# Nanobody variants against a DUF503 protein

The starting design is a nanobody set against a helix and a neighbouring strand of a DUF503 domain-containing protein from a Clostridia bacterium. None of these binders was made or assayed; structures and outcomes alike are predictions.

Target sequence: MNSLRPGEKKKNMLVGTCFLTLYIHSSISLKDKRRVVQGLCHRLRKRFPVCVAEIDYQEYWQKAGLGVAYLSNESSQIYRVLQQVVNYVDCSADVEIVDFFIEIL

Starting design: EVQLVESGGGLVQPGGSLRLSCAASGFTFGMYFMSWVRQAPGKGLEWIGRIGLEGNTKYNPSLQSLVTISRDNSKNTLYLQMNSLRAEDTATYYCARLFAQLFLEGGYWGQGTTVTVSS

Predicted starting complex, target first:
Amino acid sequence: MNSLRPGEKKKNMLVGTCFLTLYIHSSISLKDKRRVVQGLCHRLRKRFPVCVAEIDYQEYWQKAGLGVAYLSNESSQIYRVLQQVVNYVDCSADVEIVDFFIEIL
Amino acid sequence: EVQLVESGGGLVQPGGSLRLSCAASGFTFGMYFMSWVRQAPGKGLEWIGRIGLEGNTKYNPSLQSLVTISRDNSKNTLYLQMNSLRAEDTATYYCARLFAQLFLEGGYWGQGTTVTVSS
């Protein structure tokens, strides 16, 4: 017997997001900032099963808004992965986290 | 079930020191940022600071000379050391696993432990 009927939603498909506001101490140009941010995004994609992009503050030399997303059927796994992303960024020498915010959509 | 239980509160004289503890269970403690937050009587919540997985800390600038956050992952315990306490440090102190650094609505919270600074 199928567990879904017409009009029923699939269950337990959750998307978690993390928005990080970053300060880049050493940046003296948009080119510097983009290099730092692109490098960080590359490392995050390589290390974690996440989507990541710069989504705000693109015009700022020393500020970046980074969006991270993770799909799972368990909210606990979402928080665990996104907390690990935050920790990785927090331990990076080239950026400082001004704020982060984790949300399940 | 996530559980956070604070202890170590009580009455302390001005200028004194106090160490608060938070026993954590129901999750893999070492894999999460942990935070301390306080609430003085009749006031809003005030973020004290947080500690990352490897002991990396960040503090509210107005409190950083007063406090030190540490963790012992082998004991699933978070600590708050407070020194040179003043009457205005009287508050309920909460251990929390927060979803954000600066937005204090949400997350998993302990019941709090009360610190009273009075002569």

Numbering runs sequentially along each chain, without an antibody scheme. The binder's CDR1 and CDR2 loops cover the target helix from Tyr79 to Cys91, and its Arg50 and Lys58 form salt bridges with target Asp90 and Glu96. CDR3 pairs with the strand, hydrogen-bonding backbone to backbone with target Phe100 and Ile102. Each candidate is compared with the working design, the best so far.

## L53H/N56Y/L98T/Q101K

Binder Leu53 and Asn56 hydrogen-bond to target Asn87 and Asp90, Leu98 grazes the helix, and Gln101 bonds to the strand's backbone. The candidate ranks worse. It has no reliable pose, so contacts cannot explain why.

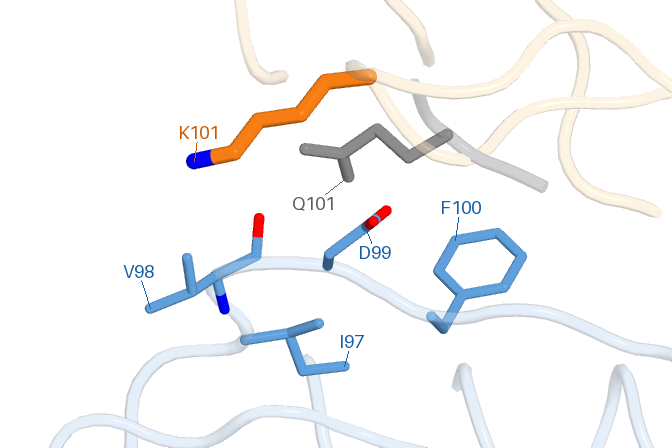
Q101K overlaid on the earlier pose near target Val98 and Phe100, with the old side chain gray, the new orange and target residues blue. Here and below, any dashes link polar atoms that lie close in one sampled model; a bond that most other predictions lack is treated as absent in the text.

## G52F/L98F/A100L/F103I

Binder Ala100 rests against target Phe101, while Gly52, Leu98 and Phe103 only skim the target. This set also ranks worse. Its placement is uncertain, though three enlarged side chains could cause crowding.

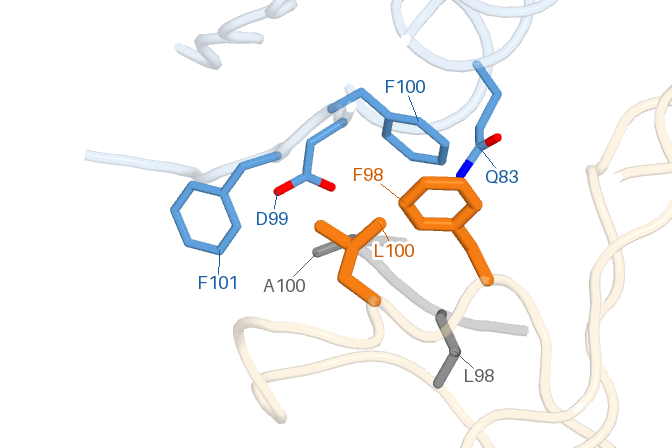
A100L and L98F overlaid on the earlier pose near target Gln83 and Phe101.

## E54A/F99P/L102H/G106S

Binder Phe99 touches target Tyr79 and bonds to target Ile102, and Leu102 meets target Asp99. Binder Glu54 brushes the helix, and Gly106 has no lasting contact. The result ranks worse, with no dependable structure to interpret.

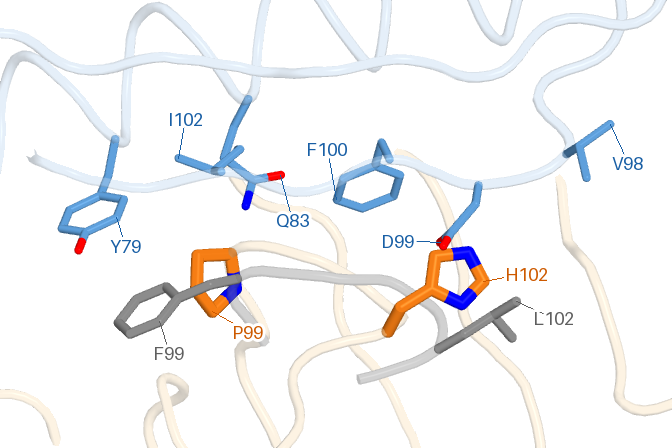
F99P and L102H overlaid on the earlier pose near target Tyr79, Asp99 and Ile102.

## F99A/A100S/L102Y/F103N

These swaps replace the CDR3 residues lying against target Tyr79, Phe101 and Asp99, plus the binder's peripheral Phe103. The candidate ranks far better, and all four enter the working design.

Binder Ala99 keeps the backbone bond to target Ile102 and now nestles against it. Ser100 adds a hydrogen bond to target Phe100's backbone, while Tyr102 touches target Asp99 without the former bond, and Asn103 stays peripheral. Less bulk at 99 and a hydroxyl at 100 may seat the loop better, but neither is tested alone.

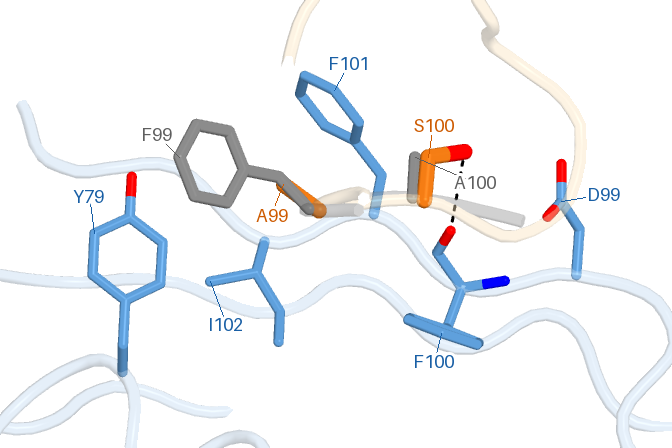
F99A and A100S beside target Tyr79, Phe100, Phe101 and Ile102.

## G30S/L98N/A99V/Q101E

Binder Ala99 and Gln101 hold the target strand, whereas Gly30 and Leu98 make little or no contact. The swaps rank far worse. No clear pose emerges, but glutamate may be repelled by target Asp99.

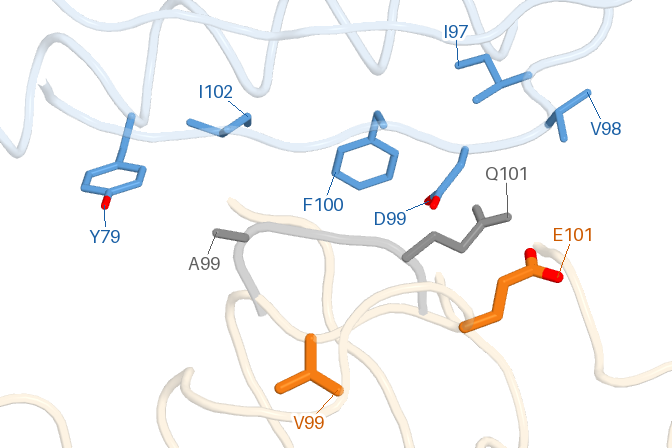
Q101E and A99V overlaid on the earlier pose near target Asp99 and Ile102.

## G52S/L53T/Q101Y/Y102R

Binder Leu53 lies against target Gln84 and Asn87, with Gly52 nearby. Its Gln101 bonds to target Val98, Asp99 and Phe100, and its Tyr102 touches that aspartate. This candidate ranks far worse and cannot be placed reliably, leaving the cause open.

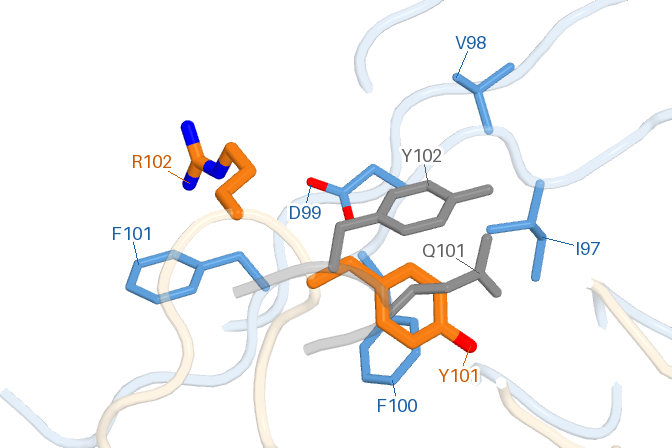
Q101Y and Y102R along target Ile97 to Phe101.

## S100R/Q101R

Binder Ser100 and Gln101 both hydrogen-bond to the strand's backbone. With two arginines, the design ranks far worse. Its contacts are unresolved, but the long side chains may fit poorly despite the opposite charge on target Asp99.

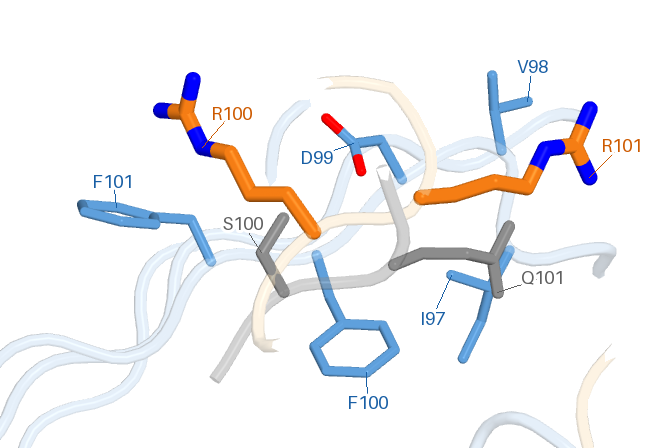
Q101R and S100R beside target Asp99, Phe100 and Phe101.

## Y32S/Q101V

Binder Tyr32 leans on target Tyr79, Arg80 and Gln83, while Gln101 reaches target Val98's backbone. The pair ranks far worse, without a trustworthy pose. Losing the aromatic ring, the hydrogen-bonding amide or both could be responsible.

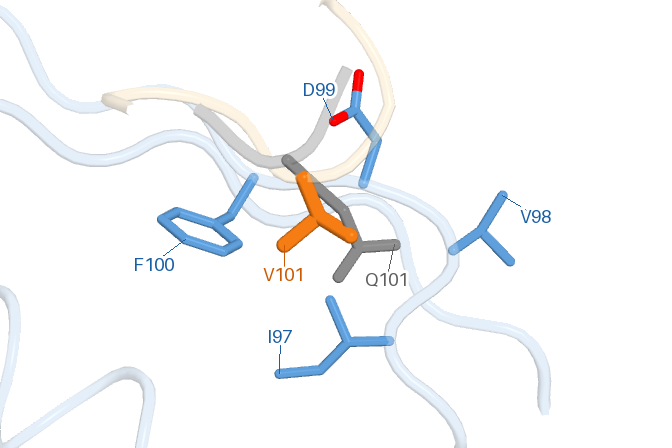
Q101V beside target Val98, Asp99 and Phe100.

## N56R/S100A

Binder Asn56 hydrogen-bonds to target Asn87 and Asp90, and Ser100 to target Phe100. The candidate ranks worse. Arg56 touches target Asp90 and Cys91, and Ala100 touches target Phe101, but those hydrogen bonds are gone, which probably accounts for the decline.

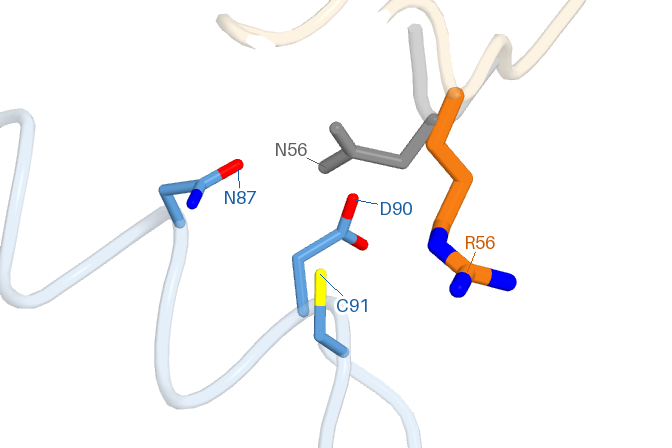
N56R beside target Asn87, Asp90 and Cys91.

## N56R/Q101P

Binder Asn56 bonds to the helix and Gln101 to the strand. Replacing both ranks worse. Arg56 and Pro101 merely rest against target Cys91 and Phe100, and binder Leu53 loses its bond to target Asn87. Proline lacks both a backbone NH and glutamine's amide, and new packing by its neighbours apparently does not compensate.

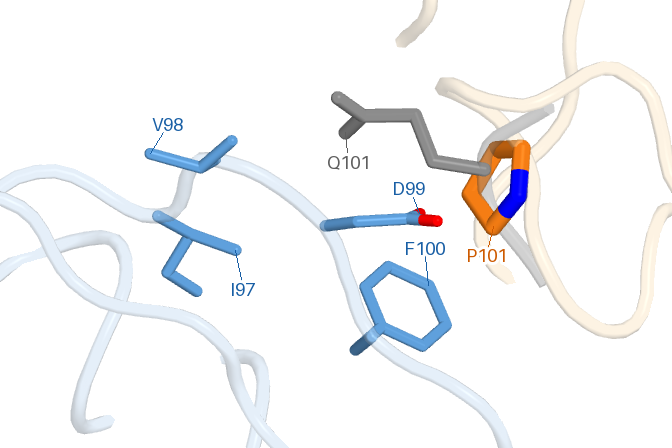
Q101P along target Ile97 to Phe100.

## Y32S/N56R/K58R/S100A

Binder Tyr32 and Asn56 engage the helix, while Lys58 and Ser100 bond to the backbones of target Ile97 and Phe100. This combination ranks far worse. With no settled pose, the loss cannot be traced to one swap.

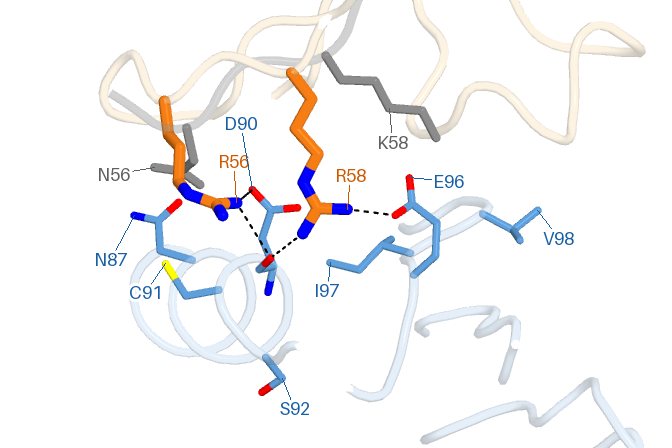
N56R and K58R near target Asp90, Glu96 and Ile97.

## E54H/A99I

Binder Glu54 grazes target Asn87 and Cys91, and Ala99 sits against target Ile102. The candidate ranks far worse. Ile99 keeps the backbone bond but loses that packing, and binder Gln101 loses its packing against target Phe100. Isoleucine may be too bulky here, although E54H could contribute.

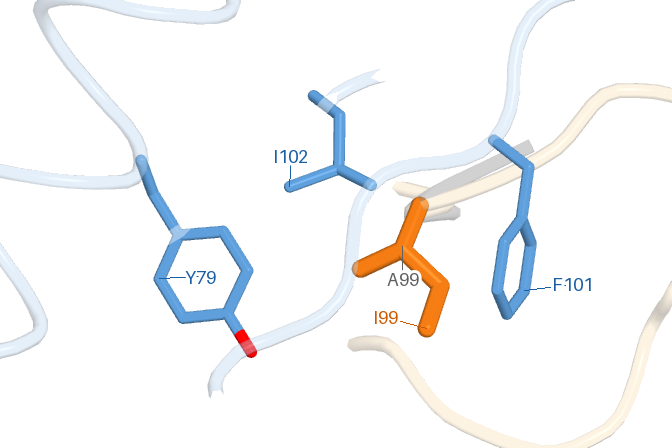
A99I among target Tyr79, Phe101 and Ile102.

## N56R/A99V/Q101E/G106S

Binder Asn56, Ala99 and Gln101 all hydrogen-bond to the target; Gly106 makes no regular contact. Together the swaps rank far worse. Glu101 puts its negative charge near target Asp99 and no longer bonds to target Val98 or Phe100. Binder positions 53, 56 and 100 lose hydrogen bonds too. Repulsion is a plausible contributor.

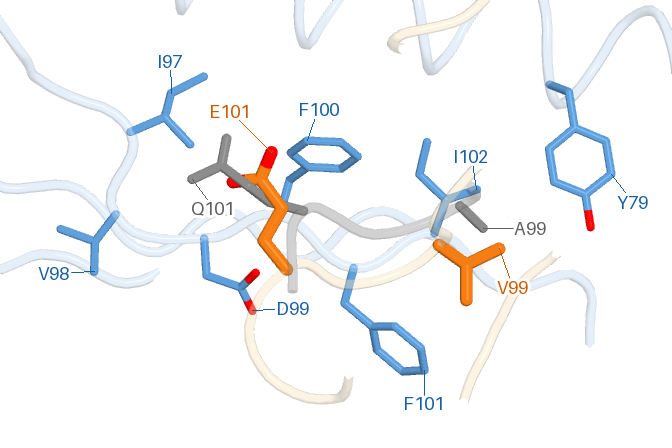
Q101E and A99V beside target Asp99, Phe100 and Ile102.

## A99V/Y102M

Binder Ala99 contacts target Ile102, and Tyr102 lies against target Asp99. This candidate ranks better, so both swaps carry forward into the working design.

Val99 keeps the backbone bond to target Ile102 and shifts its packing to target Phe101. Met102 touches target Asp99 and regains a bond to it through the binder's backbone. Valine may fill space without crowding, and flexible methionine may let the loop settle, but their contributions cannot be separated.

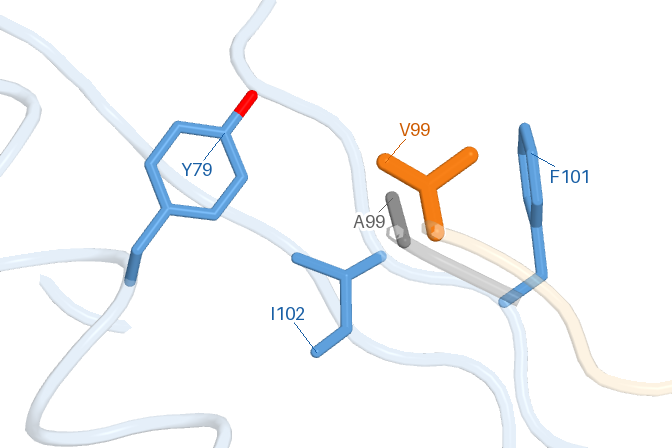
A99V among target Tyr79, Phe101 and Ile102.

## Y32A/E54G/N56R/V99P

Binder Tyr32, Asn56 and, faintly, Glu54 meet the helix, while Val99 holds the strand. The set ranks far worse. Its pose is uncertain, though removing the ring beside target Tyr79 and Gln83 may be costly.

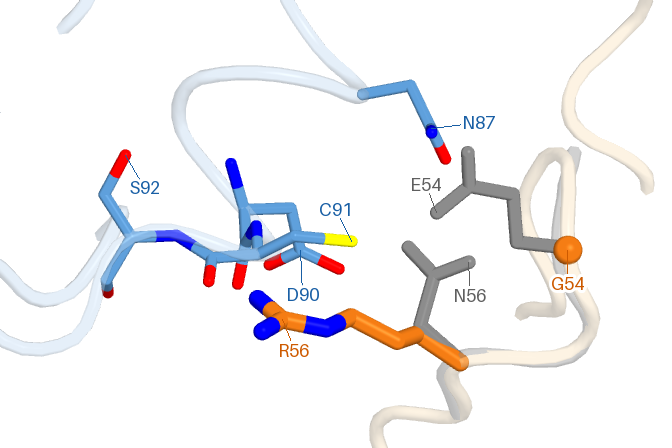
N56R and E54G overlaid on the earlier pose near target Asn87, Asp90 and Cys91.

## Y32Q/F33M

Binder Tyr32 covers target Tyr79 and Gln83, while Phe33 spans target Val86, Asn87, Asp90 and Phe100. Without these rings, the candidate ranks far worse. Gln32 makes no lasting contact, Met33 retains only target Asp90 and Phe100, and binder Met31, Leu53 and Val99 lose some packing. The aromatic pair seems to support the wider interface.

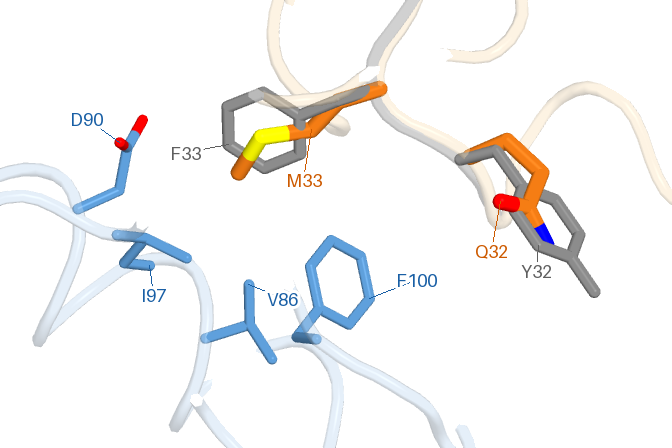
F33M and Y32Q near target Val86, Asp90 and Phe100, with the old binder overlaid on the new pose.

## Y32M/F33V/R50S/L53T

Binder Tyr32, Phe33 and Leu53 press against the helix, and Arg50 pairs with target Asp90. This candidate ranks far worse. No convincing pose is available, but lost packing and a lost salt bridge are reasonable suspects.

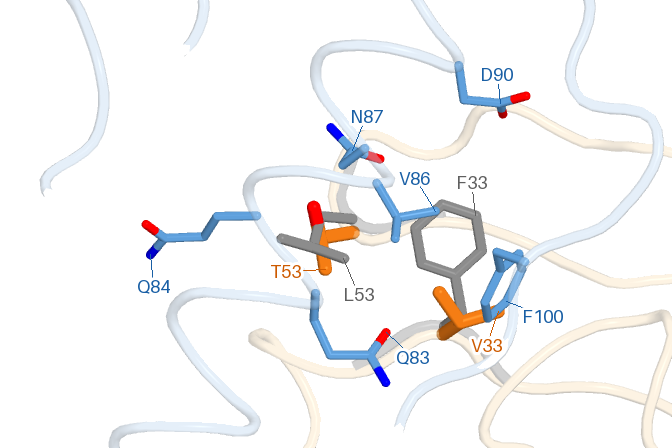
F33V and L53T overlaid on the earlier pose near target Gln84, Val86 and Asn87.

## Y32S/N56R/V99P/M102H

Binder Tyr32 and Asn56 contact the helix, while Val99 and Met102 bond to target Ile102 and Asp99. The result ranks far worse. Arg56 gains a salt bridge with target Asp90, and Pro99 preserves valine's contacts. However, Ser32 and His102 scarcely reach the target, and binder Phe33 and Ser100 lose bonds to target Gln83 and Asp99. These losses likely outweigh the added charge pair.

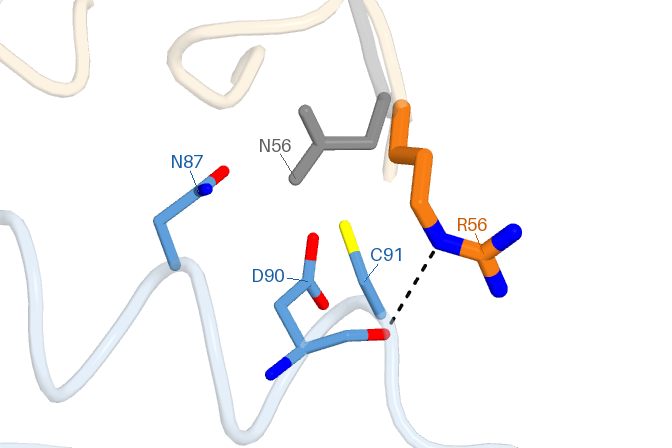
N56R near target Asn87, Asp90 and Cys91.

## The final design and what the target wants

The best design carries F99V/A100S/L102M/F103N relative to the start. It ranks far better than the start, and its interface is predicted with confidence.

Final sequence: EVQLVESGGGLVQPGGSLRLSCAASGFTFGMYFMSWVRQAPGKGLEWIGRIGLEGNTKYNPSLQSLVTISRDNSKNTLYLQMNSLRAEDTATYYCARLVSQMNLEGGYWGQGTTVTVSS

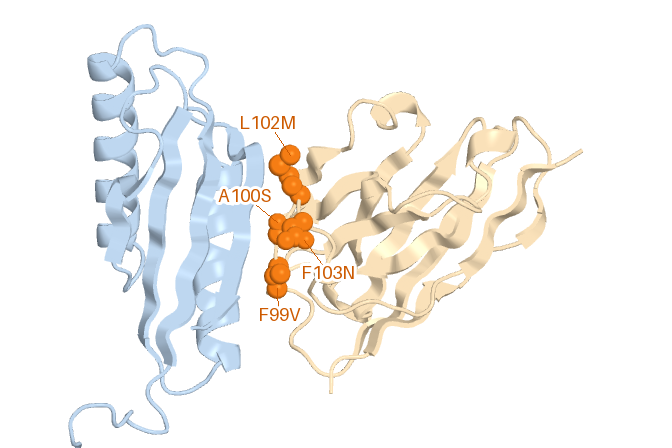
The final complex, with the target pale blue, the binder pale orange and side chains that differ from the start as orange spheres.

Along the target strand, the predictions favor a CDR3 that preserves backbone pairing. They prefer compact valine or alanine at binder position 99, small hydrogen-bonding serine at 100, neutral glutamine at 101 and flexible methionine at 102. Binder Asn103 is carried along without a clear role.

Along the helix, they favor keeping the binder's aromatic Tyr32 and Phe33, hydrophobic Met31 and Leu53, and hydrogen-bonding Asn56. Its positive Arg50 and Lys58 complement target Asp90 and Glu96.

The predictions disfavor candidates with large residues or proline at binder position 99, arginine at 56, no ring at 32, or any tested replacement for Gln101, including an acid beside target Asp99. Because every candidate combines swaps, these preferences for single positions remain inferences.